A methionine on a strand of the hydrogenase maturation factor HypA sits at the heart of the site considered here, between a neighbouring helix and a run of glutamates. The binder is a nanobody, numbered sequentially along its chain. All structures and binding outcomes below are computed, not measured.

Target sequence: MHELAVCQSVIRQAEAVAREHGARGITRIRLRIGVLSGVEPELLARAFPLAQAGTLAEGASLEMESLPVRVVCNRCEAESEVPANRLLCGVCGDWQTRVISGEEMLLESLELVTAEEGEHV

Starting nanobody: DVQLQASGGGSVQAGGSLRLSCVASQNVSLFLQLGWYRQVPGSQRERVALIIAGDTEYAGSVEGRFTISRDNAKNSIYLQMNNLKPEDSAVYYCRATGFGDYWGQGTQVTVSS

The predicted pose of the binder on its target:
């Protein structure tokens, strides 16, 4: 399952950051997922409960935002946000565009269990 | 801050092989996606190969000819390119994403017929 392995990779990276900060747990993971990344957010959400069990992220919420597809037009040089299945310039409609974002997946932020909230380290 | 240094480009005749390397200044196991992209001047940059969660994906135009791999001990990502064609000529860029989005500086591949 590709999505389960992705969740496990996200959690491993989140755990590495949490350990670097001396945290004892993770309560929220925020991802930004490009529409062209090859990762489906709904499938990721279904796999996440399986992947988080027994990890520092057990009980954590997974929040995902779409990274829209943005292109630069070769004809009019405008940047525009476009549908992933229609890479046409949003301003002039020309088909000669260059994708500048939407292919990436980013681990945007983590919320960690801190000493102030009852876990002193 | 992460730095990626790409190398291994050059000129080769059609049917030949090249191996691209990309060395990261930090442990490559800390990234969610590791990949290679290519761009011909005036054209869209396209994703050629991707490693995500241990799985590899390839653009249809290179599948069966190119292989992406990594070596965690050397903090390196590789692209083995076999049976090269003139349409493979481009600047090739490595990319790593996770708690950041980092690109290598590019390495030129030129395939002559």
């Amino acid at each position: 399952m590709h999505e389960l392995a992705v969740c496990q990779s996200v959690i491993r990276q989140a755990e590495a950051v949490a350990r670097e900060h001396g945290a004892r747990g993770i309560t929220r993971i925020r991802l930004r997922i490009g529409v062209l990344s090859g990762v489906e957010p709904e499938l990721l959400a279904r796999a996440f409960p399986l992947a988080q069990a027994g990890t520092l992220a057990e009980g954590a919420s997974l929040e995902m935002e779409s990274l829209p597809v943005r292109v630069v037009c070769n004809r009019c040089e405008a940047e525009s946000e476009v549908p992933a299945n229609r890479l046409l310039c949003g301003v002039c409609g020309d088909w000669q565009t260059r994708v500048i974002s939407g292919e990436e997946m980013l681990l945007e932020s983590l919320e960690l269990v801190t000493a102030e909230e009852g876990e002193h380290v | 801050d992460v730095q990626l240094q790409a190398s291994g480009g050059g000129s080769v005749q059609a049917g030949g092989s090249l191996r691209l390397s990309c060395v990261a200044s930090q442990n490559v196991s800390l990234f969610l996606q590791l990949g290679w992209y290519r761009q011909v001047p005036g054209s869209q940059r396209e994703r050629v190969a991707l490693i995500i969660a241990g799985d590899t994906e390839y653009a249809g135009s290179v599948e069966g000819r190119f292989t992406i791999s990594r070596d965690n001990a050397k903090n390196s990502i590789y692209l083995q390119m076999n049976n090269l064609k003139p349409e493979d000529s481009a600047v090739y860029y490595c990319r790593a994403t996770g708690f950041g989005d980092y690109w290598g500086q590019g390495t030129q591949v030129t395939v002559s017929s």

At the outset, the nanobody's CDR1 and CDR3 loops lie against the target strand carrying Met105 and reach the helix around Gln13, while CDR2 meets the start of that helix. Each candidate makes replacements in the parent sequence, the best nanobody so far, and is compared with it.

## Candidate 1

What does L32G, in CDR1, do to predicted binding?

Result: The candidate is far less likely to bind, by the model, and is dropped. Leu32 packs against the target's Val10, Gln13, Met105 and Leu107, bridging helix and strand. With glycine, no reliable complex emerges, probably because this largely hydrophobic patch is left uncovered.

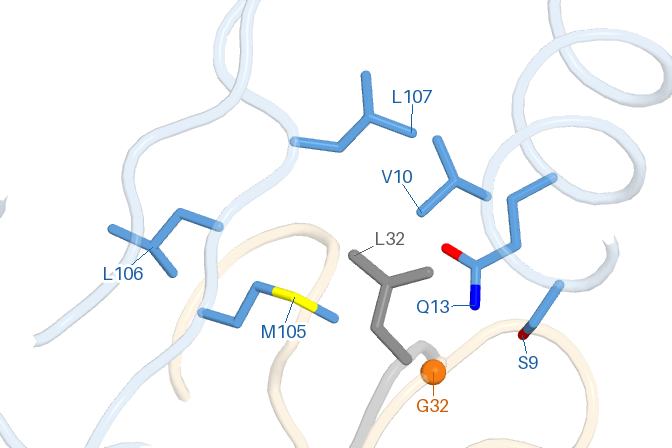
L32G, overlaid on the parent's pose near target Val10, Met105 and Leu107, with the old side chain gray, the new residue orange and the target blue. Each close-up shows one of several predicted models, with close polar atoms joined by dashes; only those that persist from model to model count as bonds in the text.

## Candidate 2

How do S29P in CDR1 and G98M in CDR3 fare together?

Result: The pair underperforms badly in silico and is discarded. Ser29 only grazes the target's Gln13, while Gly98 forms a backbone-to-backbone hydrogen bond with target Leu107. The variant has no dependable pose. Proline may constrain CDR1, or methionine may crowd the backbone pairing.

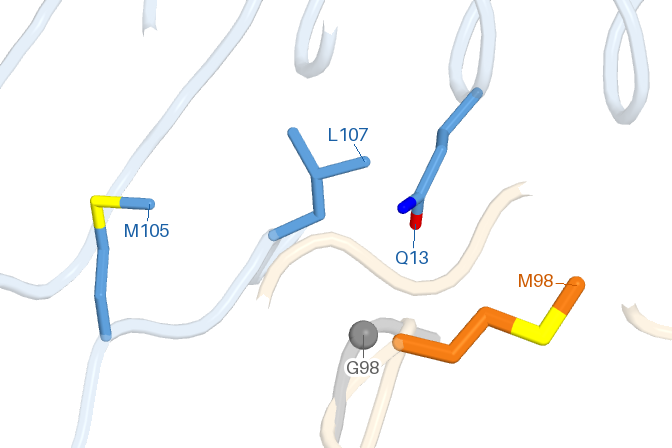
G98M beside target Gln13, Met105 and Leu107.

## Candidate 3

What follows from L32F in CDR1?

Result: This is expected to be a weaker binder, so the parent stays. Phenylalanine keeps the target's Gln13, Met105 and Leu107 and adds Leu106, but loses Val10. The flat ring seems to fit between helix and strand less well than branched leucine.

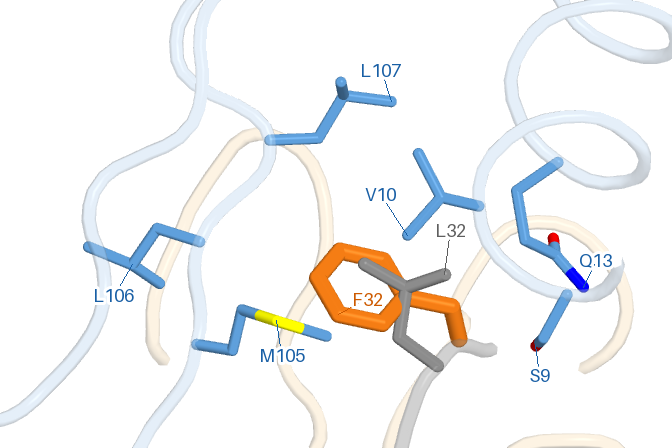
L32F among target Val10, Gln13, Met105, Leu106 and Leu107.

## Candidate 4

How does S29N in CDR1 perform with F99M in CDR3?

Result: The candidate outperforms in silico and becomes the parent sequence. Where serine made little contact, Asn29 packs against the target's Arg12 and makes a backbone hydrogen bond with it. Met99 retains phenylalanine's packing on target Val17 and Leu107, gives up Leu110, and adds packing and a backbone hydrogen bond at Gln13. Binder Leu30 also reaches target Ala16. A closer hold on the helix may explain the gain, though neither replacement can be credited alone.

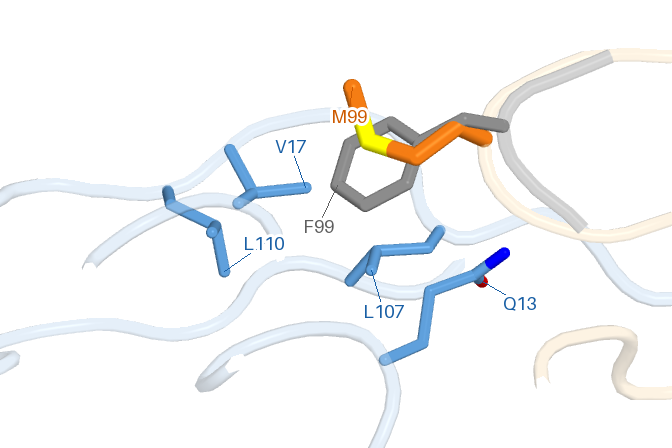
F99M with target Gln13, Val17, Leu107 and Leu110.

## Candidate 5

What happens with Q33E in CDR1 plus I52L in CDR2?

Result: By the model, binding is less likely, and neither is kept. Gln33 hydrogen-bonds to the target backbone at Ser37, Glu103 and Met105; glutamate retains only the Met105 bond. Position 52 shifts from target His2, Gly38 and Val39 to Val6 and Met105. The lost hydrogen bonds are a plausible cause, but the repacking could also matter.

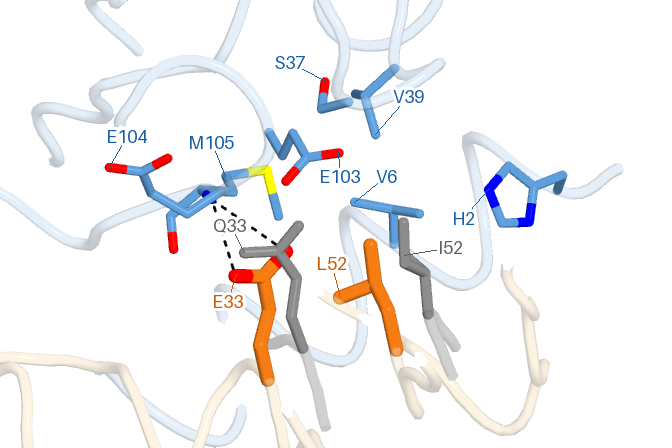
Q33E and I52L near target Val6, Ser37, Glu103 and Met105.

## Candidate 6

What is the effect of L50F and A53V, both in CDR2?

Result: A weaker binder is expected, and the parent stands. Phe50 rests on the target's Ser37, which leucine merely brushed, and Val53 packs on target Ala5 and Val6 as alanine did. However, binder Asn29 and Leu30 lose their packing on target Arg12 and Ala16. The added bulk may shift the nanobody along the helix.

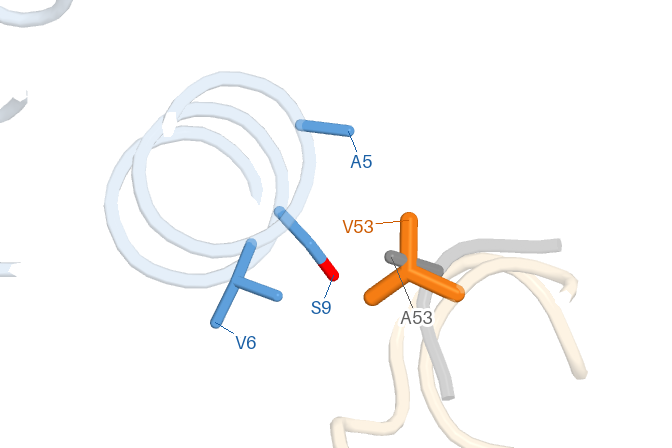
A53V against target Ala5, Val6 and Ser9.

## Candidate 7

How does A53L in CDR2 compare with the parent?

Result: It underperforms by a wide margin in silico and is set aside. Ala53 sits against the target's Ala5 and Val6, and with leucine the model cannot place the nanobody with confidence. The helix surface probably leaves room for little more than a methyl group.

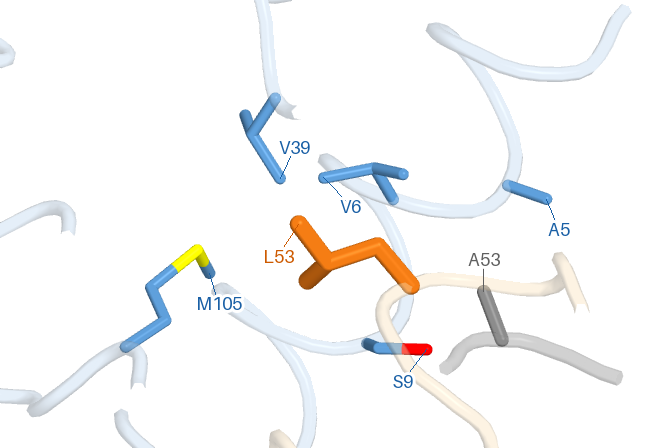
A53L near target Ala5, Val6, Val39 and Met105.

## Candidate 8

What does I52L in CDR2 do alone?

Result: It performs about equally in silico, so Ile52 stays. Leucine keeps the target's His2 but leaves Gly38 and Val39, and binder Arg47 loses its hydrogen bond to the backbone of target Leu36. These contacts appear dispensable, which points to Q33E as the main liability in candidate 5.

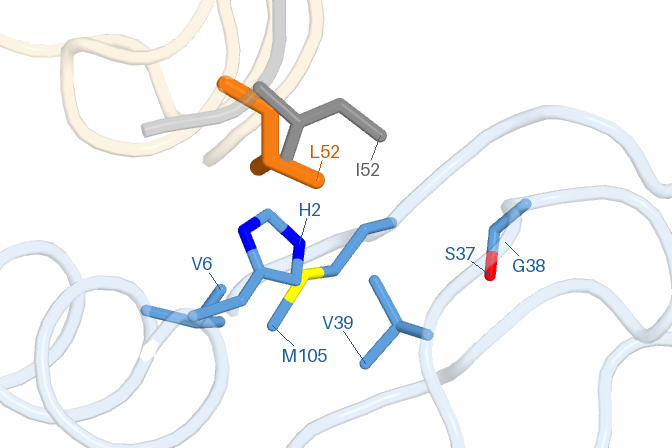
I52L with target His2, Gly38 and Val39.

## Candidate 9

And what does Q33E in CDR1 do alone?

Result: The candidate is expected to be a much weaker binder and is dropped. The hydrogen bonds to the target backbone at Ser37 and Glu103 vanish again, as does CDR1 packing on target Arg12 and Ala16. A salt bridge from binder Arg95 to target Glu104 does not compensate. Glutamate lacks glutamine's hydrogen-bond donor and brings negative charge to an acidic patch, which likely explains the loss. The contacts do not show why candidate 5 suffers less.

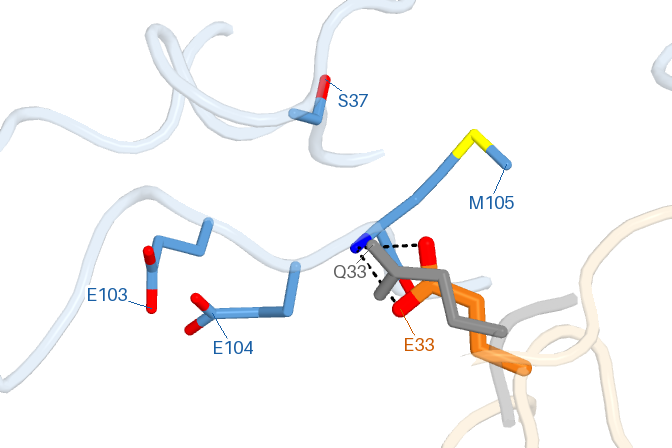
Q33E beside target Ser37, Glu103, Glu104 and Met105.

## Candidate 10

How does G98W in CDR3 fare?

Result: Binding becomes far less likely, by the model, and glycine is retained. No convincing complex forms. Gly98 pairs with the backbone of the target's Leu107, a close approach that a large side chain probably obstructs. The same could account for candidate 2.

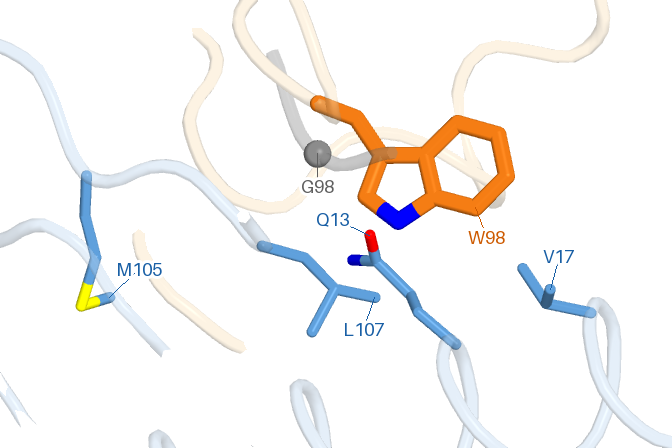
G98W near target Gln13, Val17, Met105 and Leu107.

## Candidate 11

What comes of F31L in CDR1?

Result: This is expected to be a stronger binder and is carried forward. Both side chains only skim the target's Gln13, so direct contact does not explain the gain. Binder Leu32 gains packing on target Leu107, and binder Thr97 on target Leu106, although binder Met99 loses its hydrogen bond to Gln13. The smaller residue may let the loops settle against the strand.

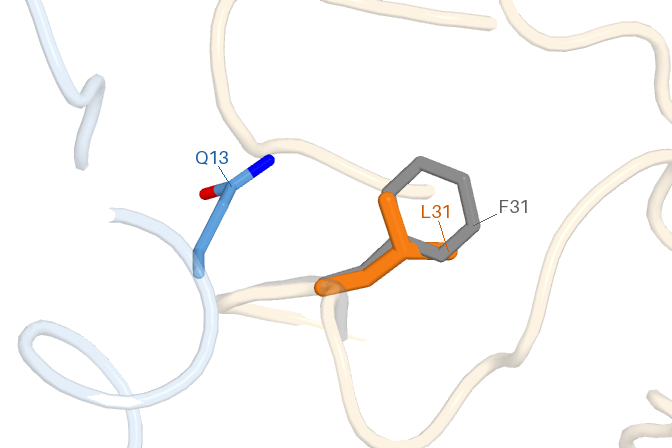
F31L next to target Gln13.

## Candidate 12

What does L31M in CDR1 change?

Result: By the model, the candidate is about as likely to bind, and Leu31 remains. Methionine lightly touches the target's Ser9 as well as Gln13, while binder Asn29 and Leu32 lose packing on target Arg12 and Ser9, respectively. This peripheral position seems to accept either nonaromatic hydrophobic residue.

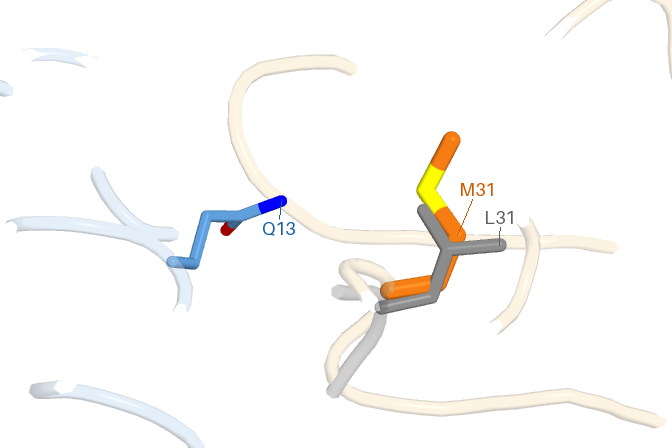
L31M next to target Gln13.

## Candidate 13

How do N29S and Q33R, both in CDR1, perform?

Result: They underperform heavily in silico and are discarded, with no trustworthy pose. Serine removes the asparagine that packs and hydrogen-bonds with the target's Arg12. Arginine might seem suited to target Glu103 and Glu104, but may be too long to reproduce Gln33's bonds to the strand backbone. Since earlier designs dock with Ser29, Q33R is the likelier cause.

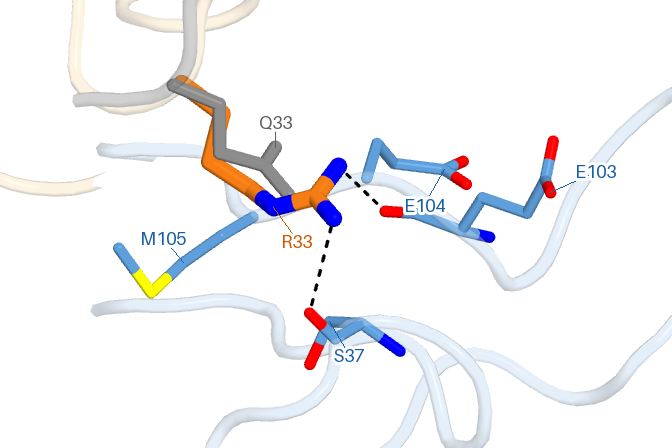
Q33R near target Ser37, Glu103, Glu104 and Met105.

## Candidate 14

What happens when L30M in CDR1 joins G98Y in CDR3?

Result: A much weaker binder is expected, so the parent continues. Leu30 packs on the target's Arg12 and Ala16, and Gly98 bonds to the backbone of target Leu107; the variant finds no settled position. Crowding at 98 would fit the other replacements there, leaving the effect of Met30 unknown.

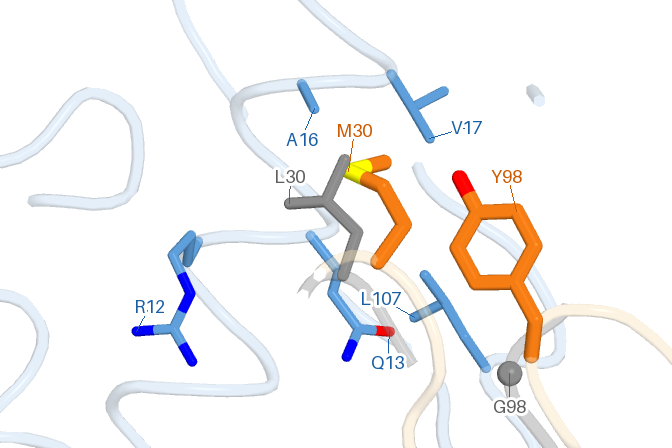
G98Y and L30M with target Arg12, Gln13, Ala16 and Leu107.

## Candidate 15

What is the outcome of L32F with Q33H in CDR1?

Result: The model makes binding far less likely, and neither is adopted. No reliable pose remains. Leu32 covers the target's Val10 and Met105 through Leu107, while Gln33 bonds to the backbone of target Glu103 and Met105. Phenylalanine is already unfavourable alone, and a rigid histidine next door may compound the misfit.

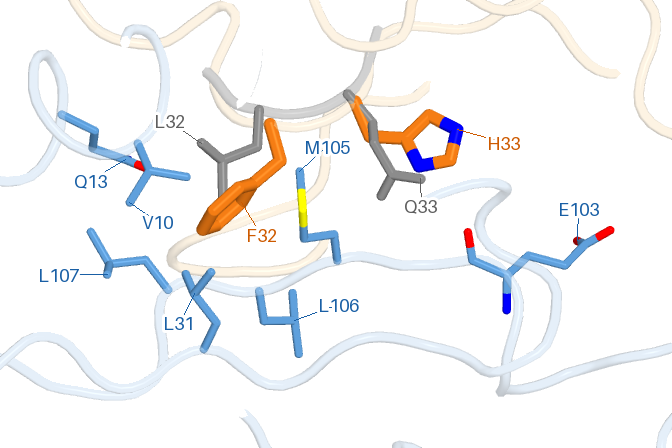
L32F and Q33H, overlaid on the parent's pose near target Val10, Glu103, Met105 and Leu107.

## Candidate 16

How does N29D in CDR1 fare with D55Y in CDR2?

Result: The pair outperforms in silico, giving a new parent sequence. Asp29 keeps the packing and backbone hydrogen bond at the target's Arg12 and adds a salt bridge to it. Tyr55 lies against target His2 and Ala5, where aspartate hardly reached His2. Charge pairing and broader packing could both help, but their shares cannot be separated.

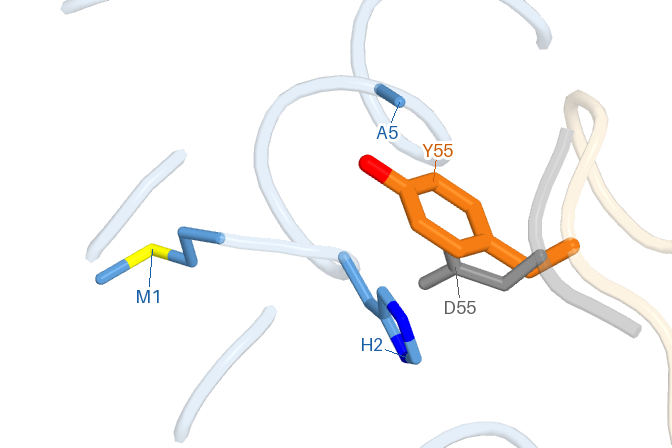
D55Y beside target Met1, His2 and Ala5.

## Candidate 17

What do Y55R in CDR2 and G100T in CDR3 do together?

Result: They underperform in silico and are not retained. Arg55 still packs on the target's His2 but loses Ala5, while binder position 100 stays in faint contact with target Leu106. Losing the ring's broad surface may be responsible, although threonine could also alter the shape of CDR3.

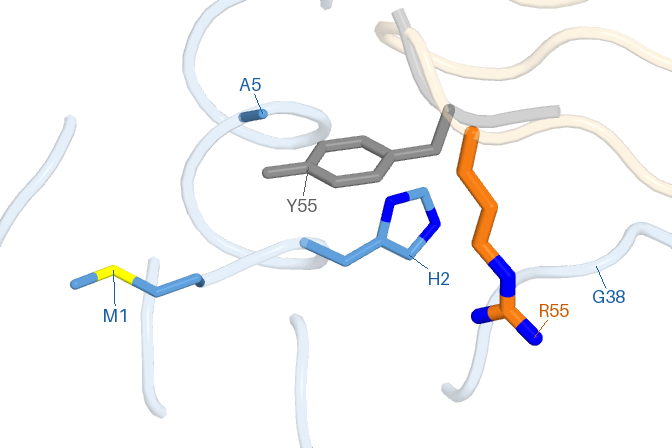
Y55R near target Met1, His2, Ala5 and Gly38.

## Candidate 18

What follows from L30V in CDR1 and E57S in CDR2?

Result: The candidate is expected to bind much more weakly and is dropped. Leu30 packs on the target's Arg12 and Ala16 and makes a backbone hydrogen bond with Gln13; shorter valine only brushes Gln13 and Ala16. Ser57 loses glutamate's marginal contact with target Gly38. Binder Gln33 also loses its bond to target Ser37 and its packing on Met105. The shortened reach at 30 is the likelier cause, though it is not isolated.

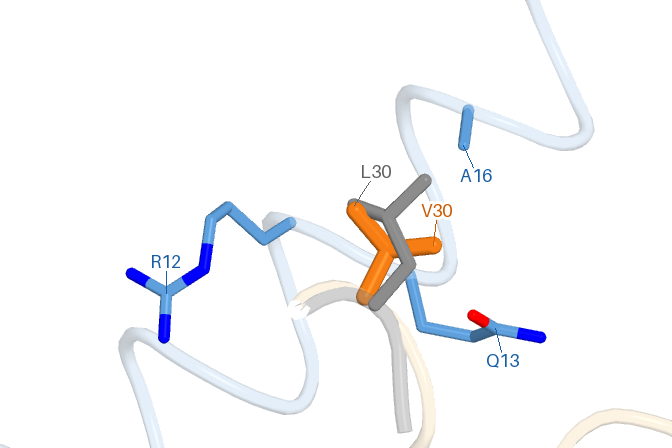
L30V with target Arg12, Gln13 and Ala16.

## Candidate 19

How do L31N in CDR1 and M99H in CDR3 compare with the parent?

Result: By the model, this candidate is much less likely to bind, and it is set aside. No credible pose is found. Leu31 only grazes the target's Ser9 and Gln13, whereas Met99 packs on target Val17 and Leu107. Polar histidine may suit that hydrophobic patch poorly, and asparagine may unsettle CDR1.

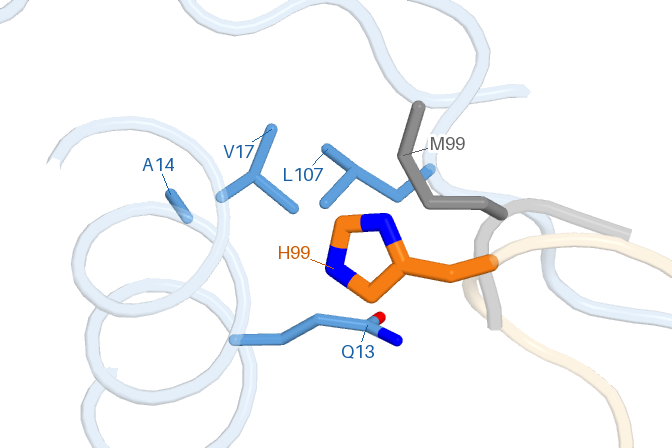
M99H, overlaid on the parent's pose near target Gln13, Val17 and Leu107.

## What the target favours

Candidate 16 is the best overall, carrying S29D, F31L, D55Y and F99M relative to the start. It is expected to be a much stronger binder than the starting nanobody, and its interface is predicted with confidence.

Final nanobody: DVQLQASGGGSVQAGGSLRLSCVASQNVDLLLQLGWYRQVPGSQRERVALIIAGYTEYAGSVEGRFTISRDNAKNSIYLQMNNLKPEDSAVYYCRATGMGDYWGQGTQVTVSS

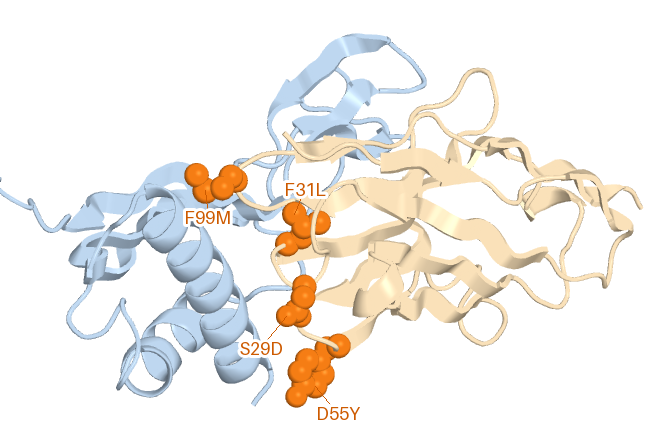
The final complex, with the target pale blue, the binder pale orange and side chains that differ from the start as orange spheres.

At the core, the predictions favour binder Leu32 between the target's Val10, Met105 and Leu107, and a neutral Gln33 hydrogen-bonding to the target backbone at Ser37, Glu103 and Met105. Binder Thr97 and Gly98 secure the same strand through its backbone, and position 98 is best left without a side chain.

Along the helix, they favour a small binder Ala53 against target Ala5 and Val6. With less certainty, since these positions change only in pairs, they favour binder Asp29 opposite target Arg12, Leu30 reaching Ala16, Tyr55 over His2 and Ala5, and a hydrophobic Met99 on Val17 and Leu107. Binder position 31 does better with leucine or methionine than phenylalanine, and 52 accepts isoleucine or leucine.

The predictions argue against bulk at binder positions 53 and 98, glycine or an aromatic ring at 32, and replacing the amide at 33, especially with an acid. Shortening position 30 or making 99 polar also appears risky.